A minibinder and its variants against a BFN domain protein

The target is a BFN domain-containing protein from Lactobacillaceae, and the sequence used may be a single domain of it.

Target sequence: MKQVAGTILSIDDGTPSFLVTVDQATGKYGFFNTTVSEDKTALASVLDELHNDLAIDLESLRLSELTTCELDAENISLFVFDHVQVDASLESKASAHGLAFVQGNKLHELFHDVKFDAAPVFD

Starting binder sequence: SRKEEILRDVLRAVEKAEAMTLEEKADIVVVYVLYRIDGYEAVQNSGEFRAALGKRIKEFVDALAAGDPDRNIEIFLDVYREVN

The site spans a target helix bearing Leu43, Ala44, Leu47 and Asp48, a loop bearing Leu58 and Leu61, and strands that include Arg62 through Leu66 and Phe79. All structures and binding outcomes here are predicted, not measured. Each mutant is made from and compared with the reference, the best design so far, initially the starting 84-residue minibinder. Mutations are always in the binder.

Tyrosine 32 lies against target Leu43, Arg62 and Leu63 and hydrogen-bonds to the Leu63 backbone. With tyrosine 32 to phenylalanine in place, the binder is predicted to fall far below the reference. No reliable pose emerges, which suggests that the missing hydroxyl is an important anchor.

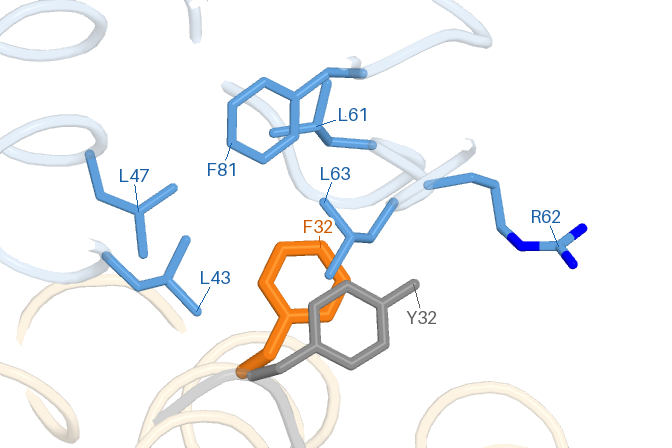
Tyrosine 32 to phenylalanine near target Leu43, Arg62 and Leu63, with the old side chain gray, the new one orange and target residues blue. The close-ups each come from a single predicted structure, whose polar contacts are dashed; some don't hold up in repeat predictions, and the text doesn't count them.

Consider arginine 36 to glutamine, at a residue that touches target Arg62 despite their like charges. It badly hurts predicted binding. Glutamine hydrogen-bonds to the target's Leu61 backbone, and binder Ile28 gains contact with target Leu66. These apparently favorable changes do not explain the result.

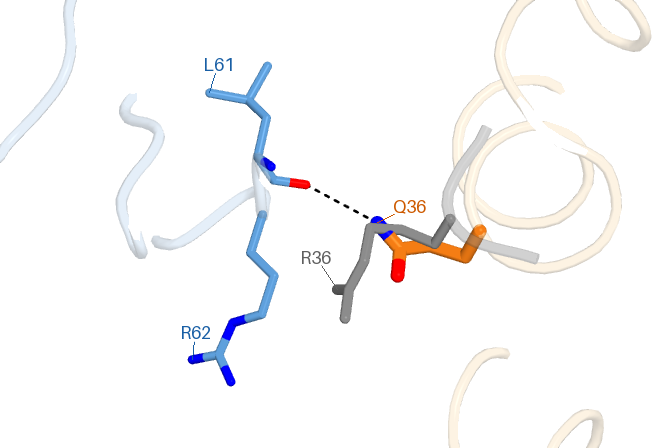
Arginine 36 to glutamine beside target Leu61 and Arg62.

Lysine 16 to phenylalanine, applied where the binder rests on target Asp117, yields a much looser binder in prediction. Its placement becomes uncertain, perhaps because an aromatic ring cannot complement the carboxylate as lysine can.

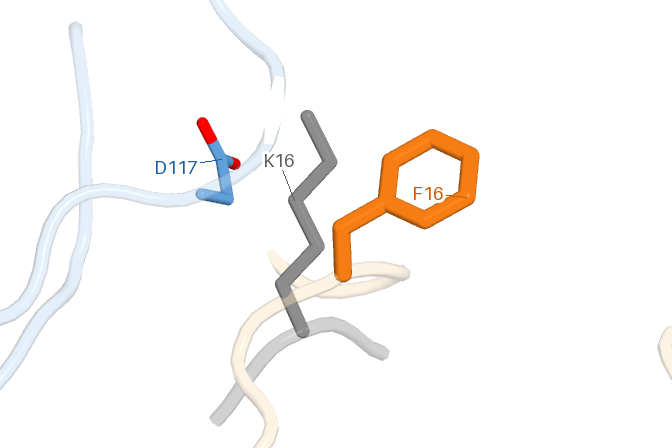
Lysine 16 to phenylalanine beside target Asp117.

Isoleucine 28, in the binder's second helix, contacts target Leu43 and Phe79. On changing isoleucine 28 to threonine, predicted binding improves, and this mutant becomes the reference. Threonine keeps both contacts, while binder Met20 reaches target Phe79 and binder Val31 reaches target Thr41. The smaller side chain may let its neighbors settle closer.

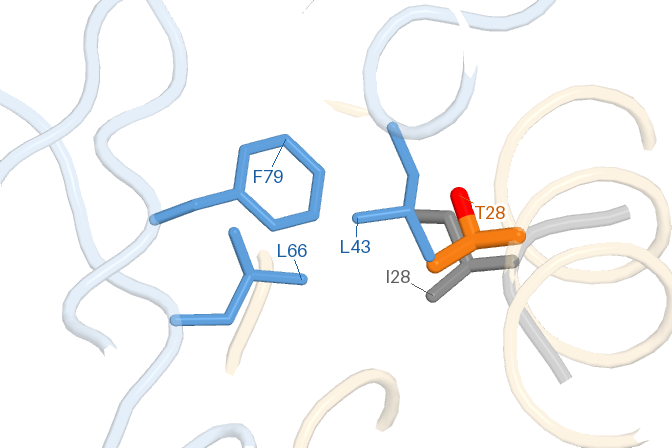
Isoleucine 28 to threonine among target Leu43, Leu66 and Phe79.

Tyrosine 35, on the same helix, touches target Leu47, Leu58 and Leu61 and hydrogen-bonds to the backbones of the latter two. The tyrosine 35 to leucine mutation sharply reduces computed affinity. Leucine retains only the Leu47 and Leu58 contacts. Binder Ala19 gains target Thr68, but binder Tyr40 leaves target Leu47 and binder Gln44 loses its hydrogen bond to target Asp48. In this setting, the losses seem to outweigh the gain.

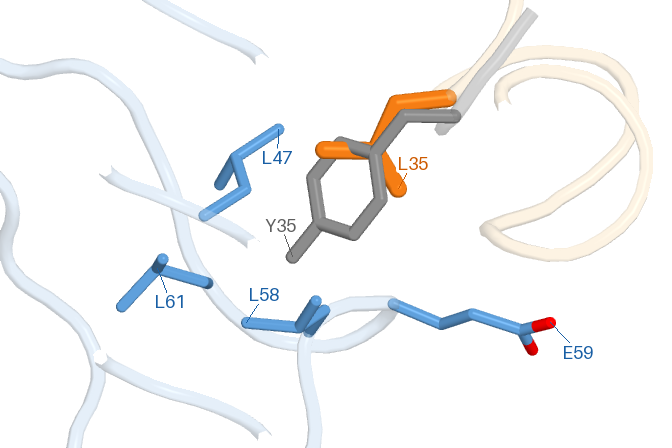
Tyrosine 35 to leucine near target Leu47, Leu58 and Leu61.

With tyrosine 35 to lysine at that same leucine cluster, the binder is expected to underperform the reference by far. No dependable complex is found, plausibly because a charge is costly among nonpolar side chains.

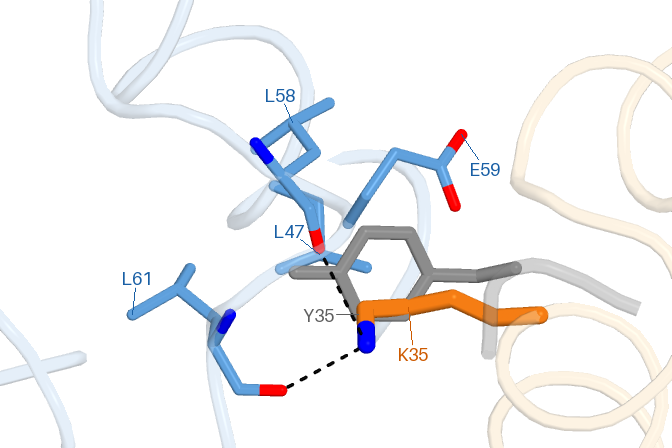
Tyrosine 35 to lysine near target Leu47, Leu58 and Leu61.

Take methionine 20 to arginine, in a binder loop that lies on target Leu66 and Phe79. It severely harms modelled binding. The binder finds no settled position, and the charged guanidinium probably suits this hydrophobic patch poorly.

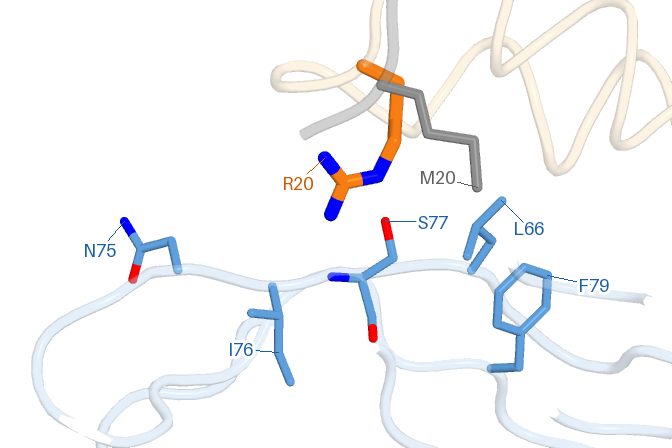
Methionine 20 to arginine, overlaid on the reference pose, near target Leu66 and Phe79.

Alanine 13, in the first helix, only grazes target Leu63 and Leu66. Alanine 13 to leucine yields a much tighter predicted binder, which becomes the reference, with Thr28 retained. Leucine lies along target Leu63, Ser64 and Glu65, although binder Thr28 loses target Phe79. The larger side chain likely fills space that alanine leaves empty beside the strand.

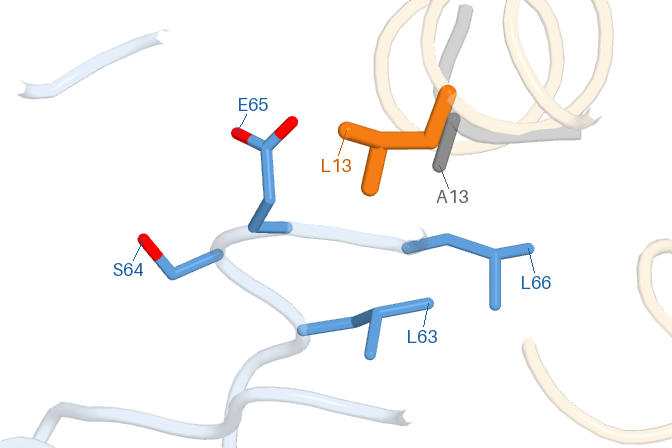
Alanine 13 to leucine along target Leu63 through Leu66.

As for methionine 20 to valine, at the loop position still resting on target Leu66 and Phe79, predicted binding suffers greatly. No trustworthy pose results. Valine is nonpolar but short and branched, so reach and flexibility may matter here as well.

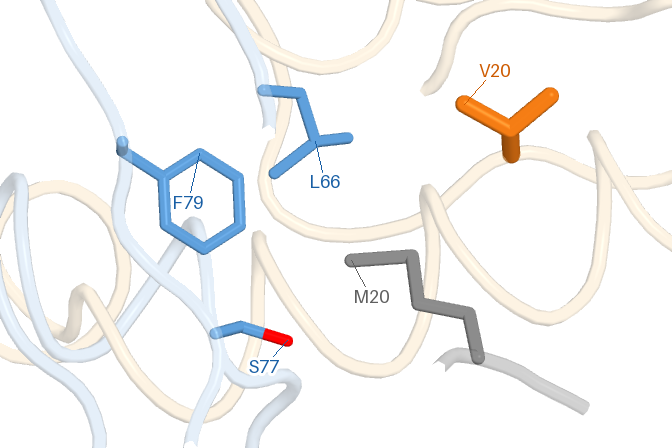
Methionine 20 to valine, overlaid on the reference pose, near target Leu66, Ser77 and Phe79.

Lysine 16 now forms salt bridges with target Glu65 and Asp117. The lysine 16 to tyrosine mutation reduces predicted affinity. Tyrosine merely brushes Asp117, and the loss of charge pairing is the likely cause.

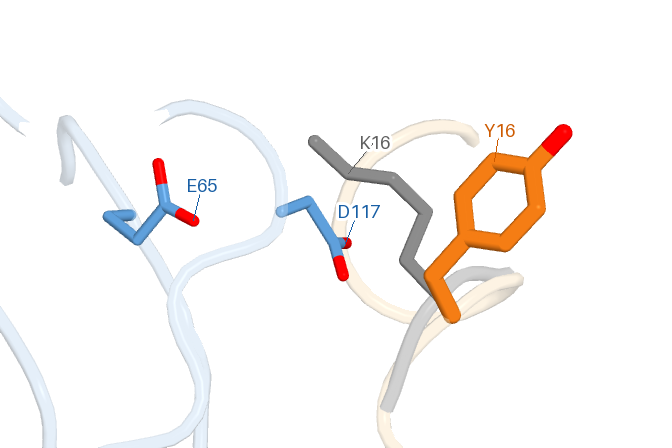
Lysine 16 to tyrosine beside target Glu65 and Asp117.

Leucine 13 covers target Leu63, Ser64 and Glu65. With leucine 13 to glutamine in place, the modelled binder trails the reference widely. Glutamine touches Glu65 and hydrogen-bonds to the target backbone at Ser64 and Leu66. Binder Lys16 adds contact with target Asp117, and binder Ala19 with target Lys2 and Ile76. These gains may not repay the cost of stripping water from an amide.

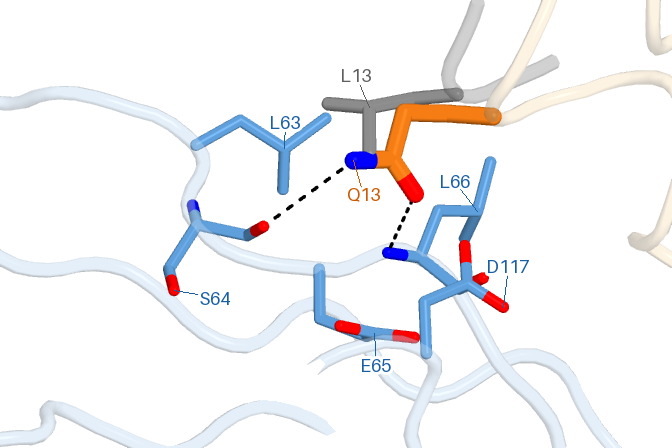
Leucine 13 to glutamine near target Leu63 through Leu66 and Asp117.

Consider leucine 13 to tyrosine, against the same stretch of strand. It greatly hurts computed binding. Tyrosine contacts target Leu63 through Leu66 and hydrogen-bonds to the Leu63 and Ser64 backbones. The contacts alone do not explain this, though the ring may be too bulky or its hydroxyl costly to bury.

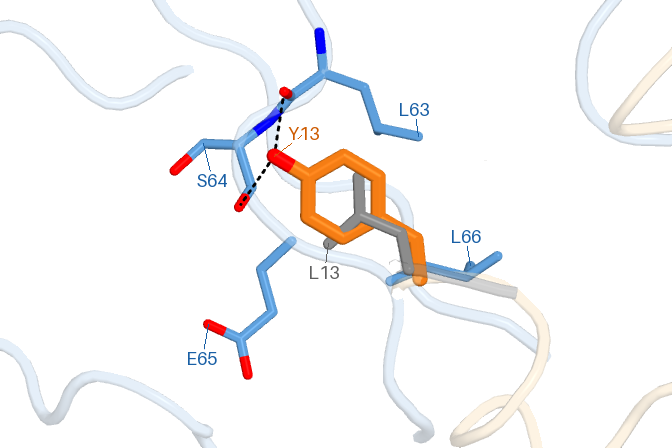
Leucine 13 to tyrosine along target Leu63 through Leu66.

Arginine 50, in the fourth helix, scarcely reaches target Thr41. Arginine 50 to tyrosine yields a binder predicted to be about equivalent to the reference, and is not carried forward. Tyrosine makes equally faint contact, suggesting a peripheral position.

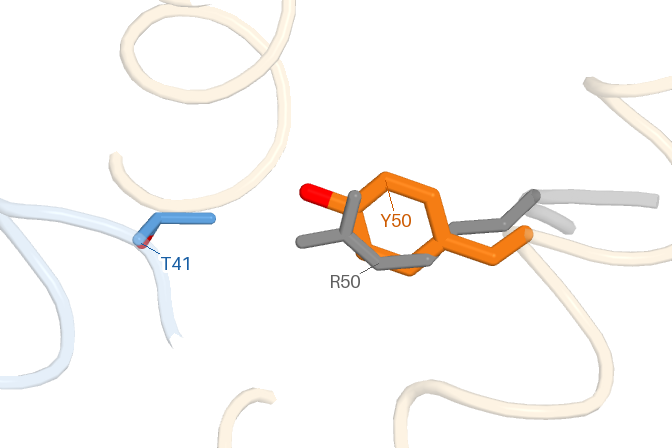
Arginine 50 to tyrosine near target Thr41.

Tyrosine 32 remains against target Leu43 and Leu63, hydrogen-bonded to the Leu63 backbone. On changing tyrosine 32 to glutamine, predicted binding suffers heavily. The binder cannot be placed with confidence. Together with the phenylalanine mutant, this suggests that the position needs both the ring and its hydroxyl.

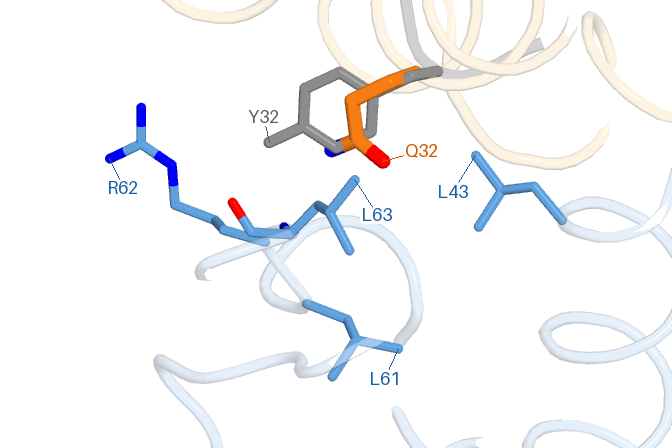
Tyrosine 32 to glutamine near target Leu43, Leu61, Arg62 and Leu63.

Tyrosine 35 still contacts target Leu47, Leu58 and Leu61, with its backbone hydrogen bonds intact. Made in the present reference, the tyrosine 35 to leucine mutation enhances predicted affinity, and this mutant becomes the reference. Leucine again touches Leu47 and Leu58, and binder Tyr40 again leaves target Leu47. Only binder Leu13 distinguishes this mutant from the earlier Leu35 one, so better packing along the strand may make the tyrosine's hydrogen bonds dispensable.

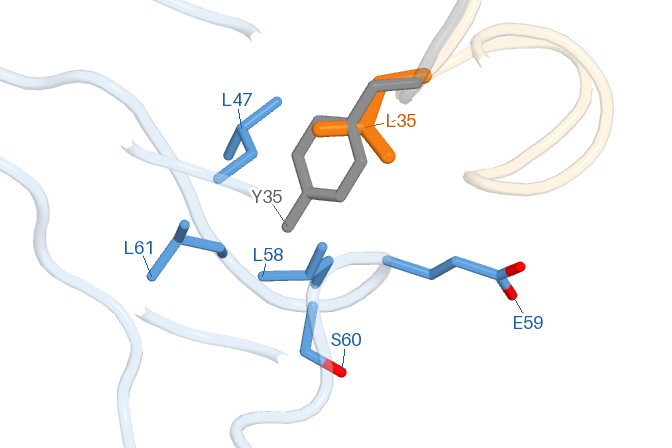
Tyrosine 35 to leucine near target Leu47 and Leu58 through Leu61.

Glutamate 18, in a binder loop, makes only glancing contact with target Lys115. With glutamate 18 to tryptophan in place, the binder is predicted to fall far short of the reference. No convincing pose is found. So faint a contact hardly explains this, though the bulky indole may disturb the loop that carries binder Met20.

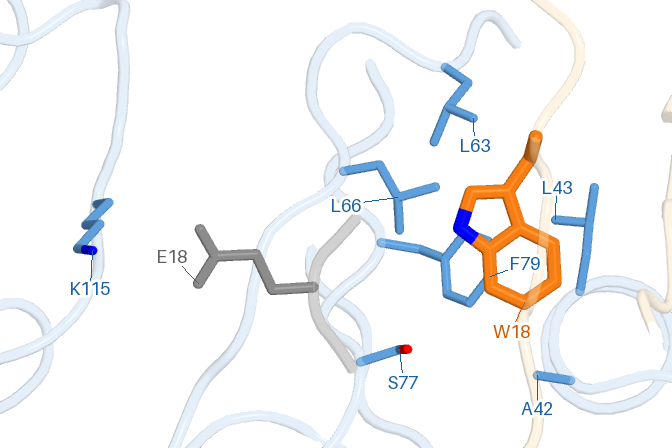
Glutamate 18 to tryptophan, overlaid on the reference pose, with target Leu43, Leu63, Leu66, Phe79 and Lys115.

The best design combines alanine 13 to leucine, isoleucine 28 to threonine and tyrosine 35 to leucine. It is predicted to bind far better than the starting binder, with a confidently modelled interface.

Final binder sequence: SRKEEILRDVLRLVEKAEAMTLEEKADTVVVYVLLRIDGYEAVQNSGEFRAALGKRIKEFVDALAAGDPDRNIEIFLDVYREVN

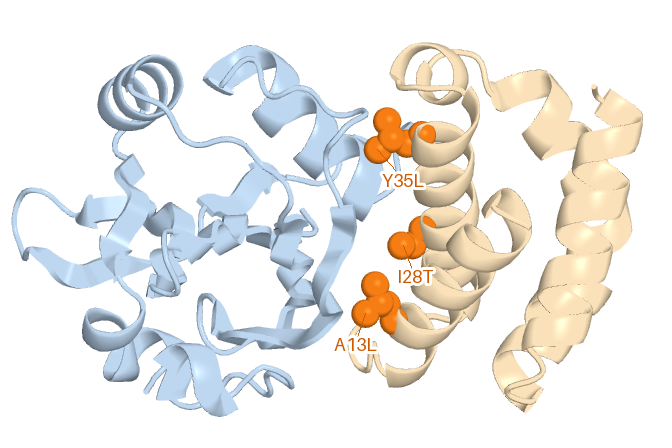
The whole final complex, with the target pale blue, the binder pale orange, and binder Leu13, Thr28 and Leu35 as orange spheres.

The predictions favor a binder that covers the target's nonpolar patches with side chains of fitting size: leucine at 13 along target Leu63, methionine at 20 on target Leu66 and Phe79, and threonine rather than isoleucine at 28 on target Leu43. Position 32 calls for tyrosine, which both packs and hydrogen-bonds to the target's Leu63 backbone. At 35, facing target Leu47 and Leu58, leucine is preferred when the binder has Leu13, and tyrosine when it has Ala13.

Around this core, the predictions favor lysine at 16, paired with target Glu65 and Asp117, and arginine over glutamine at 36 despite nearby target Arg62. Binder Glu24, Val31 and Tyr40 also make contacts but are untested. The changes to avoid are positive charge at 20 or 35, valine at 20, aromatic rings at 16 or 18, loss of the ring or hydroxyl at 32, and polar side chains at 13, even when they add hydrogen bonds.